# Substitutions in an antibody Fv against a bacterial protein implicated in iron transport

The target was a bacterial protein implicated in iron transport.

Target sequence: MDDFDKDANKILEQLSHFFENFWADTDVDLFEDCLIVILPDGLQYLINKHGPTHQIWISSPFTGGHHFKQKQDTWIHTRTNEQLEHFLQHEKNNHAS

Starting Fv, numbered sequentially along each chain: VH: EVQLVQSGRGLVRPGGSLRLSCAASGFTLSDYYMSWVRQGPGMGLEWVSTISVYEDSIYYVDSVKGRFTISRDNSKDTLFLHMTSLRAEDTAVYYCAKDLSKYSSGYGWDSWGQGTLVTVSS VL: DIVMTQSPSTLSASVGDRVTITCRASQSGNRKLAWYQQKPGKAPKLLMYKVSNLHTGVPSRFSGSGSGTEFTLTISSLQTDDFATYYCQKYRQGIYTFGPGTKVEIK

Backbone model:
């Protein structure tokens, strides 16, 4: 398992815990290469590893597609340079109760 | 095939300590959430603790918080439960269990150890 | 924090009967609900997960359904091998809660 796979697996697990607390009744399923999050109203996030680019890809039902690349011990949005943690807080603040 | 083999029974006085072990074979322990579940004499099942794949999320039932510590040694495919400050109500058969799904939790436990009887009495 | 109840506590039935066991959660939530069968002196066996998914190797006479706070396990035609205690289990945010169990006795 290369360093990207190890780091990506770890971040997918951490995201699964974040989303379990996102809304009280969020259904979170983590698979080897992806994380599927079903919100209480049936909308879905899909988070997956993209091996060829060494990126984490997030499909938000609210804001569309987002790509994150690793910079040392953080994950940075490839277009906006937003940190993953900040992106997630914005998603929660804007779309969760 | 998939097997979880647990340590033998333990007899401990109240306030004592005991460490349970659960050795895995037939699967890669490090790919799975692992849990401990207990059942008191004549009682129903009670979840005790769960440890995540990368050990950064650890959960306990309230009655054992601060007294029990779940851990894993992935190089030896072994799960542990370290119990301290034991009470009479901790008397139970303790099972280790594997979540059915890789890297995920909450699906259900498809493999269980044979159980370890822990008796806490004076 | 979820409290689970089961009904009935004990159920007597004949071979061939349709048996339904009900599990209720104190609050609505996700669909991570499982059912287990346990025979005396043995570890539990997983029957169903995520409400309605039959675990590999479990006979098709077992089925699960439900939503919200109420979930059922159904045995369409009870067999002698089905004498056991049945537990539901709910997961939420790292915490698992079992129901108190339903003992199924064969007449």
């Amino acid at each position: 398992m290369d360093d990207f796979d190890k780091d990506a697996n770890k971040i997918l697990e951490q995201l699964s815990h974040f989303f379990e607390n996102f809304w009280a009744d969020t259904d979170v399923d983590l698979f080897e290469d992806c994380l599927i999050v079903i919100l209480p109203d049936g909308l879905q996030y899909l988070i997956n590893k993209h091996g060829p680019t060494h990126q984490i890809w997030i499909s938000s039902p609210f804001t569309g597609g987002h790509h994150f690349k690793q910079k040392q011990d953080t994950w940075i949005h490839t277009r906006t340079n937003e940190q993953l943690e900040h992106f997630l807080q914005h998603e929660k603040n804007n779309h969760a109760s | 095939e998939v097997q979880l083999v647990q340590s033998g029974r333990g007899l401990v006085r109240p306030g004592g300590s005991l460490r349970l072990s659960c050795a895995a074979s037939g699967f890669t322990l490090s790919d799975y959430y692992m849990s401990w579940v207990r059942q008191g004499p004549g009682m129903g099942l009670e979840w005790v603790s769960t440890i995540s794949v990368y050990e950064d999320s650890i959960y306990y039932v309230d009655s054992v918080k601060g007294r029990f510590t779940i851990s894993r040694d992935n190089s030896k495919d072994t799960l542990f439960l370290h119990m301290t400050s034991l009470r009479a109500e901790d008397t139970a058969v303790y099972y280790c269990a594997k979540d059915l799904s890789k890297y995920s939790s909450g699906y259900g436990w498809d493999s269980w150890g044979q159980g370890t009887l822990v008796t806490v009495s004076s | 924090d979820i409290v689970m109840t089961q009904s009935p506590s004990t159920l007597s039935a004949s071979v061939g009967d349709r048996v339904t066991i009900t599990c209720r959660a104190s609050q609505s939530g996700n669909r991570k609900l499982a059912w287990y069968q346990q025979k005396p002196g043995k570890a539990p066996k997983l029957l169903m997960y995520k409400v309605s998914n039959l675990h590999t190797g479990v006979p098709s006479r077992f089925s699960g359904s439900g939503s919200g706070t109420e979930f059922t396990l159904t045995i369409s035609s009870l067999q002698t091998d089905d004498f056991a205690t049945y537990y539901c289990q709910k997961y939420r945010q790292g915490i698992y809660t079992f129901g108190p169990g339903t003992k199924v006795e064969i007449k």

All structures and effects on binding here were a prediction model's best guesses, not measurements.

## VH Ser57→Met and VL Gln93→His

Basically, VH Ser57→Met with VL Gln93→His pushed predicted binding downward from the starting baseline. VL Gln93 had hydrogen-bonded to target Asn21, while VH Ser57 only grazed target His17. The candidate could not be placed reliably, so loss of that bond was only a possible explanation.

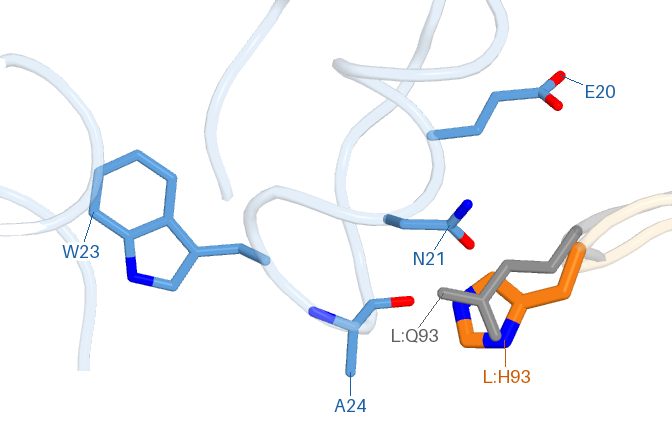
VL Gln93→His overlaid on the baseline pose near target Glu20 and Asn21, with the old side chain gray, the new one orange and target residues blue. In every panel, a dashed line is a polar contact in that particular model; the text follows the consensus of the predictions, so the two can differ.

## VH Tyr33→Asp, VH Tyr54→Leu and VL Asn30→Ser

For these substitutions, the prediction was a large loss of affinity. VH Tyr33 had hydrogen-bonded to target Glu13 and His17, and VH Tyr54 to target Asn9, whereas VL Asn30 was peripheral. No dependable pose emerged, but removing both rings and putting a carboxylate near a glutamate seemed likely costs.

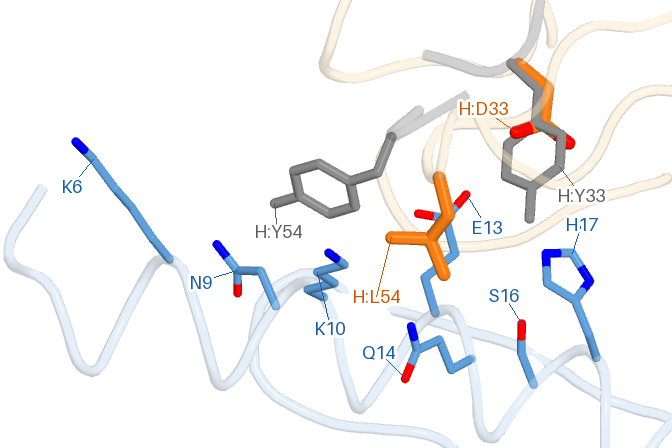
VH Tyr54→Leu and Tyr33→Asp overlaid on the baseline pose near target Asn9, Lys10, Glu13 and His17.

## VH Tyr54→Pro, Asp56→Tyr and Tyr103→Arg

These changes were made to VH, and modelled binding declined. Replacing VH Asp56 removed a like charge beside target Glu13, but the candidate also gave up the tyrosines resting on target Asn9 and Lys10 and on target Leu30 and Glu32. Its own contacts remained uncertain.

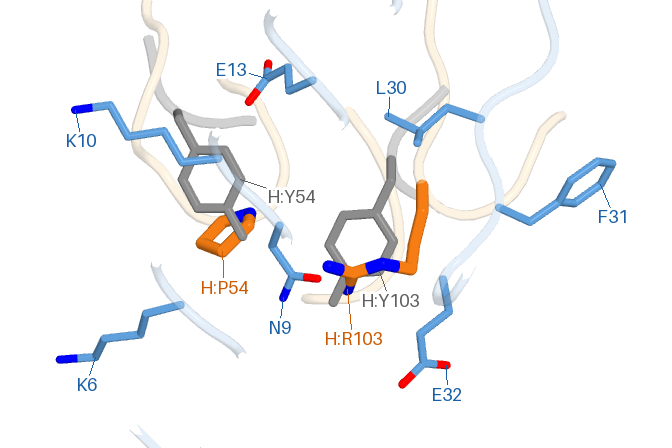
VH Tyr103→Arg and Tyr54→Pro with target Asn9, Lys10, Leu30 and Glu32.

## VH Asp56→Arg and Ser105→Thr

Honestly, this mutant looked like a step backward in the prediction. Reversing the charge near target Glu13 might have been expected to help, and VH Ser105 had only brushed target Glu20. With no trustworthy new pose, the contacts did not explain the decline.

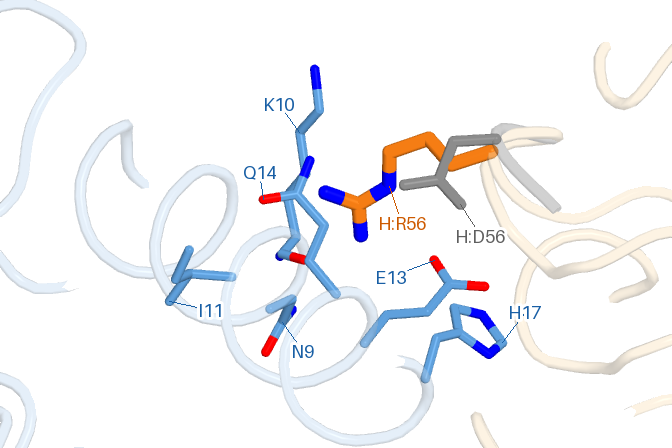
VH Asp56→Arg overlaid on the baseline pose near target Lys10, Glu13 and Gln14.

## VL Asn30→Ile and Tyr91→His

Computationally, the Fv carrying this pair bound less favorably than the baseline. VL Tyr91 had leaned on target Glu20 and hydrogen-bonded to it, while VL Asn30 hardly reached target Asp25 and Thr26. The shorter histidine perhaps could not keep that bond, though the pose was too uncertain to tell.

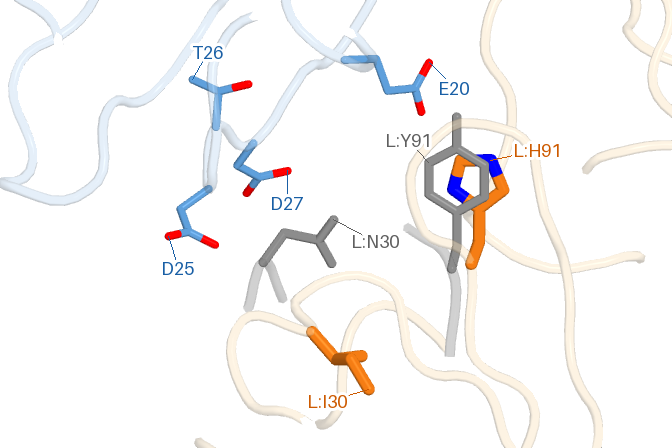
VL Tyr91→His and Asn30→Ile with target Glu20, Asp25 and Thr26.

## VH Ser101→Ala, VH Ser105→Gly and VL Lys32→Tyr

Following these substitutions, predicted binding was badly impaired, with no settled pose. All three original residues had made only glancing contacts, which explained little. Losing a positive charge near target Glu20 may have mattered, as may glycine's added flexibility in CDR-H3.

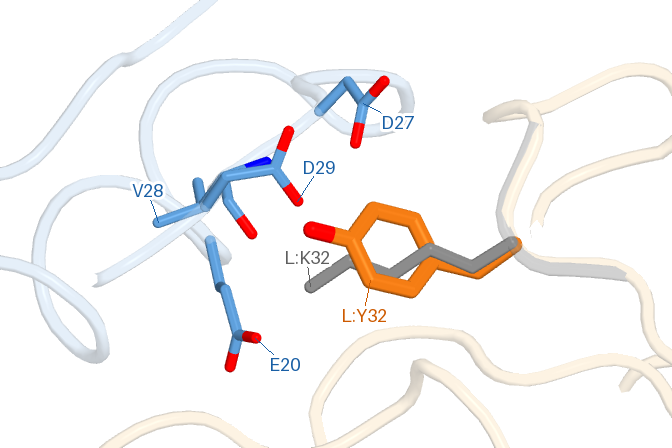
VL Lys32→Tyr overlaid on the baseline pose near target Glu20, Asp27, Val28 and Asp29.

## VH Tyr54→Val, VH Ser101→Glu and VL Tyr91→Glu

Together, these pushed computed binding sharply downward. They removed the tyrosines bonded to target Asn9 and Glu20 and added carboxylates facing an acidic surface. Repulsion was plausible, although the complex could not be modelled with confidence.

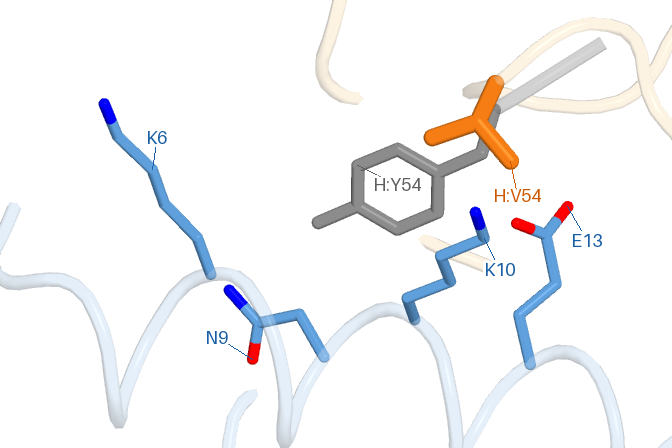
VH Tyr54→Val overlaid on the baseline pose near target Asn9 and Lys10.

## VH Ser104→Thr and VL Gln93→Arg

For this pair, predicted affinity was about unchanged. VH Thr104 lay against target Leu30 as the serine had, and VL Arg93 kept the hydrogen bond to target Asn21 while adding some packing there. Both apparently did much the same job as before, and the starting design remained the baseline.

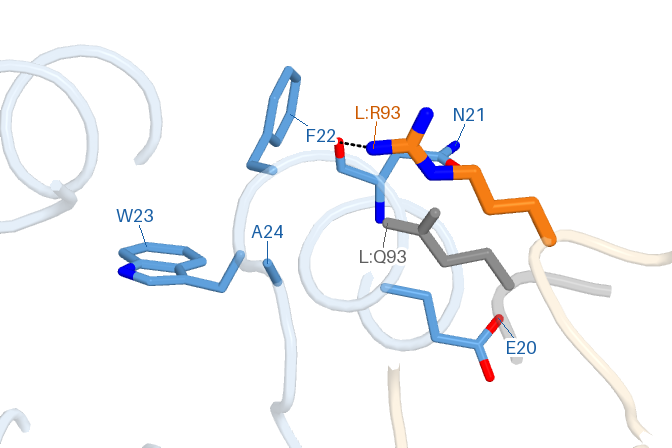
VL Gln93→Arg with target Glu20, Asn21 and Ala24.

## VH Tyr33→His, Lys102→Trp and Tyr107→Met

These substitutions went into VH, and expected binding fell. They deleted the hydroxyls through which VH Tyr33 held target Glu13 and His17 and VH Tyr107 held target Asp29. VH Lys102 had merely skimmed target Leu30. Lost hydrogen bonds were a reasonable suspect, but no reliable pose confirmed it.

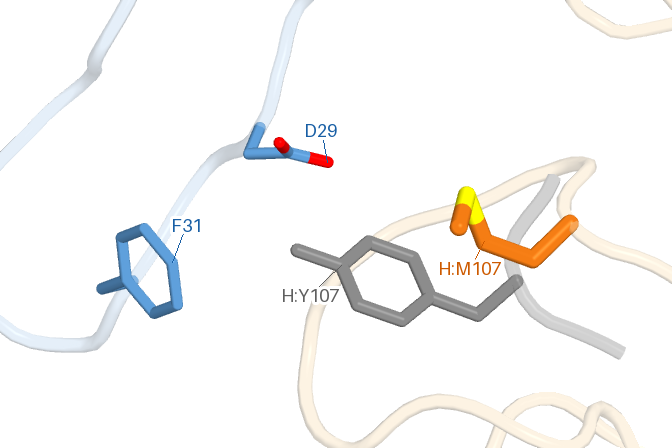
VH Tyr107→Met with target Asp29 and Phe31.

## VH Ser101→Arg and Ser105→Lys

This mutant looked like an improvement in the model and became the baseline. Both serines had scarcely reached the target. Now VH Arg101 packed against target Phe31, while VH Lys105 lay along target His17, hydrogen-bonded to it and formed a salt bridge with target Glu20.

Elsewhere, the VL Gly29 backbone gained a hydrogen bond to target Asp25, and VH Ser104 lost its packing against target Leu30. Long, basic side chains seemed to suit this acidic region, although neither substitution was tested alone.

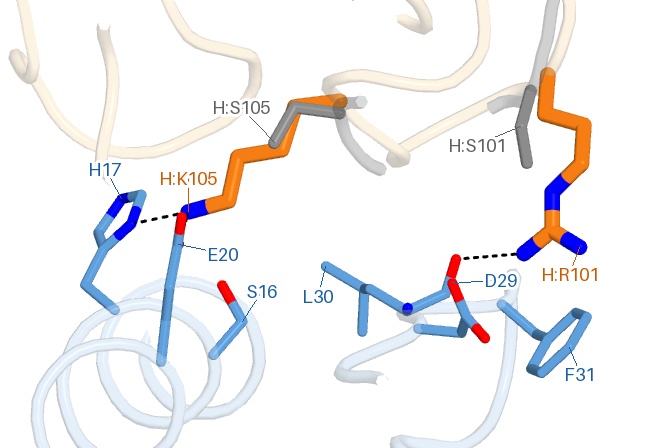
VH Ser105→Lys and Ser101→Arg with target His17, Glu20, Leu30 and Phe31.

## VL Tyr91→Lys and Gln93→Arg

Computationally, this candidate bound less well than the new baseline. VL Lys91 traded tyrosine's hydrogen bond and packing at target Glu20 for a salt bridge, and VL Arg93 lost the packing that glutamine had by then made there. At target Asp25, a salt bridge from VL Arg92 replaced the VL Gly29 bond. The added charge pairs apparently did not make up for the looser fit.

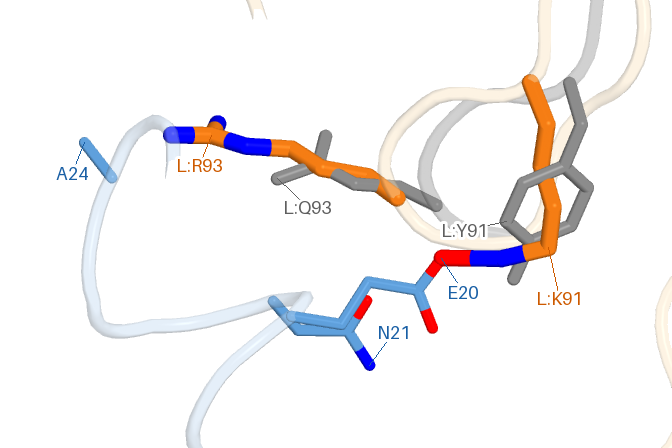
VL Gln93→Arg and Tyr91→Lys with target Glu20, Asn21 and Ala24.

## VH Val53→Lys and VL Lys32→Ile

Following this pair, modelled binding was severely impaired and the pose became uncertain. In the baseline, VL Lys32 formed a salt bridge with target Asp29 and hydrogen-bonded to the backbone of target Val28. Isoleucine could do neither. VH Val53 had bonded to target Glu13 through its own backbone, so lysine's effect there was harder to judge.

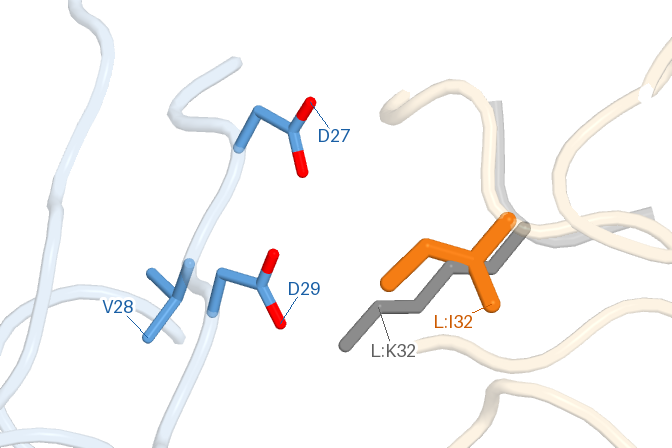
VL Lys32→Ile with target Asp27, Val28 and Asp29.

## VL Tyr91→Met and Gly94→Lys

Basically, these substitutions drove predicted binding far downward, leaving no convincing pose. Methionine lacked the ring and hydroxyl with which VL Tyr91 held target Glu20. VL Gly94 had only just reached that glutamate, and adding a side chain may have disturbed CDR-L3.

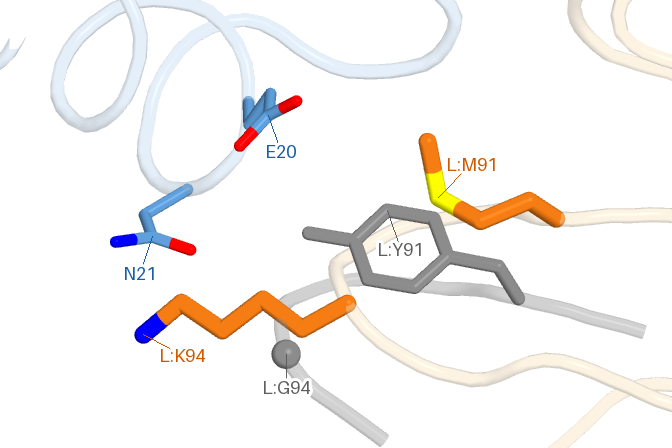
VL Tyr91→Met and Gly94→Lys with target Glu20 and Asn21.

## VH Tyr103→Asn and VL Gly29→Asn

Here the predicted outcome was a loss of affinity. VH Tyr103 had spread across target Leu30, Phe31 and Glu32, whereas the smaller asparagine covered only the leucine. VL Asn29 also lost glycine's backbone hydrogen bond to target Asp25. Either loss could have contributed.

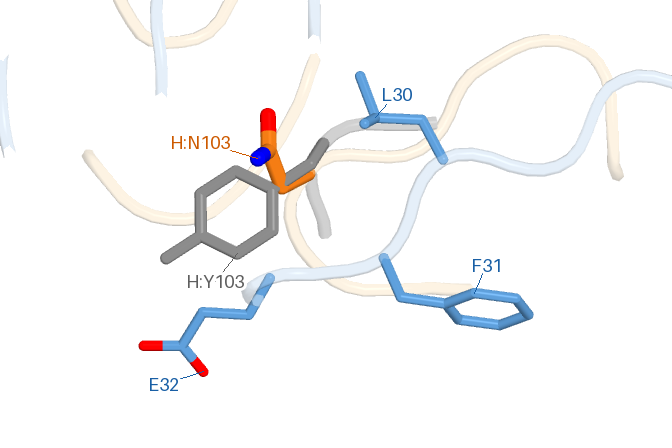
VH Tyr103→Asn with target Leu30, Phe31 and Glu32.

## VH Val53→Thr, VH Ser57→Ile and VL Gln93→Arg

These changes were made together, and computed binding improved greatly, giving a new baseline. Where valine had offered a backbone bond, VH Thr53 packed against target Glu13 and hydrogen-bonded through its side chain. VH Ile57 exchanged serine's bond to target His17 for packing across target Gln14 and His17. VL Arg93 bonded to the backbone of target Glu20, where glutamine had only packed.

The pose shifted too. VH Lys102 gained a salt bridge to target Glu13, while VH Tyr33 lost its bond there and met target Leu30. VH Tyr54 traded packing at target Asn9 and Glu13 for Lys6. A closer fit of CDR-H2 to the helix was a plausible cause, but no single substitution could take the credit.

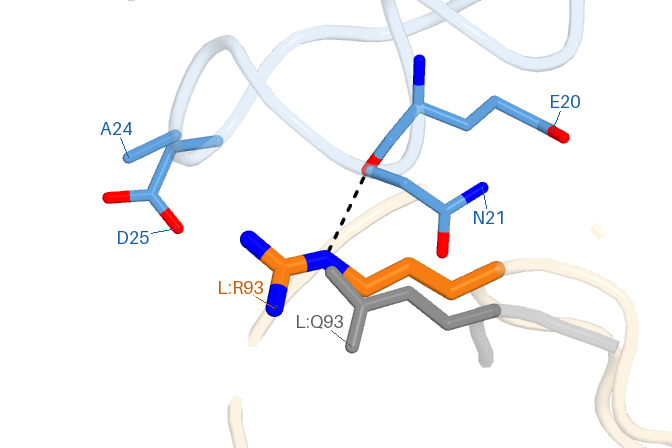
VL Gln93→Arg with target Glu20, Asn21, Ala24 and Asp25.

## VH Glu55→Gly and VL Ile95→Arg

Honestly, this mutant looked like an improvement in the prediction, and it was kept. Neither position made steady target contact before or after. Packing against target Glu13 passed from VH Thr53 to VH Ile57, and VH Asp56 again approached that like charge. These contacts did not explain the gain, though a more positive Fv may have suited the acidic target.

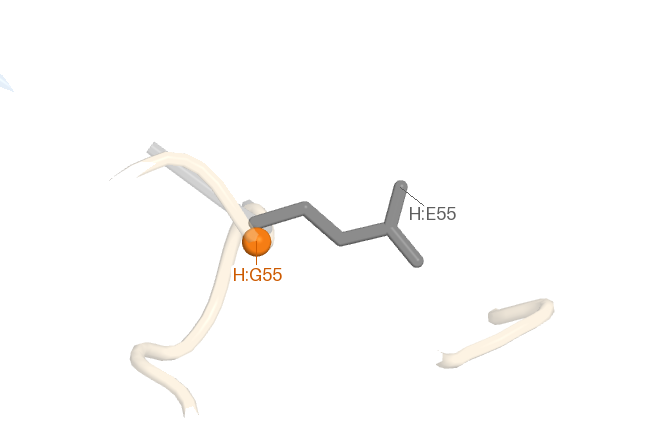
VH Glu55→Gly, with no target residue close enough to draw.

## What the target wanted from a binder

The best design carried VH Val53→Thr, Glu55→Gly, Ser57→Ile, Ser101→Arg and Ser105→Lys, with VL Gln93→Arg and Ile95→Arg. It was predicted to bind far better than the start, through a confidently modelled interface.

Final sequence: VH: EVQLVQSGRGLVRPGGSLRLSCAASGFTLSDYYMSWVRQGPGMGLEWVSTISTYGDIIYYVDSVKGRFTISRDNSKDTLFLHMTSLRAEDTAVYYCAKDLRKYSKGYGWDSWGQGTLVTVSS VL: DIVMTQSPSTLSASVGDRVTITCRASQSGNRKLAWYQQKPGKAPKLLMYKVSNLHTGVPSRFSGSGSGTEFTLTISSLQTDDFATYYCQKYRRGRYTFGPGTKVEIK

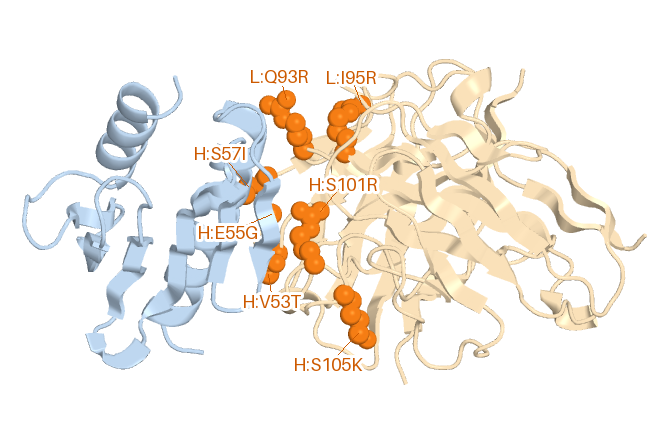
The final complex, with the target pale blue, the binder pale orange and side chains differing from the start as orange spheres.

Along the target's helix, the predictions favored aromatic and aliphatic packing with some polar support: VH Tyr54 across target Lys6, Asn9, Lys10 and Glu13, VH Tyr33 and Thr53 at target Glu13, and VH Ile57 and Tyr59 at target His17. VL Tyr91 offered a ring and hydroxyl to target Glu20, whose backbone accepted a bond from VL Arg93.

Along the strand, they favored long, basic side chains. VL Lys32 paired with target Asp27 and Asp29, and VH Arg101 rested on target Leu30, whose backbone bonded to VH Tyr107. VH Lys102 made backbone bonds with target Leu30 and Glu32 while bridging to Glu13. VH Tyr103 and Lys105 were retained but were no longer among the main contacts.

The predictions argued against replacing the interface tyrosines or VL Lys32, and gave no reward to candidates that removed VH Asp56, despite its awkward charge. Because every candidate combined substitutions, each of these preferences remained an inference.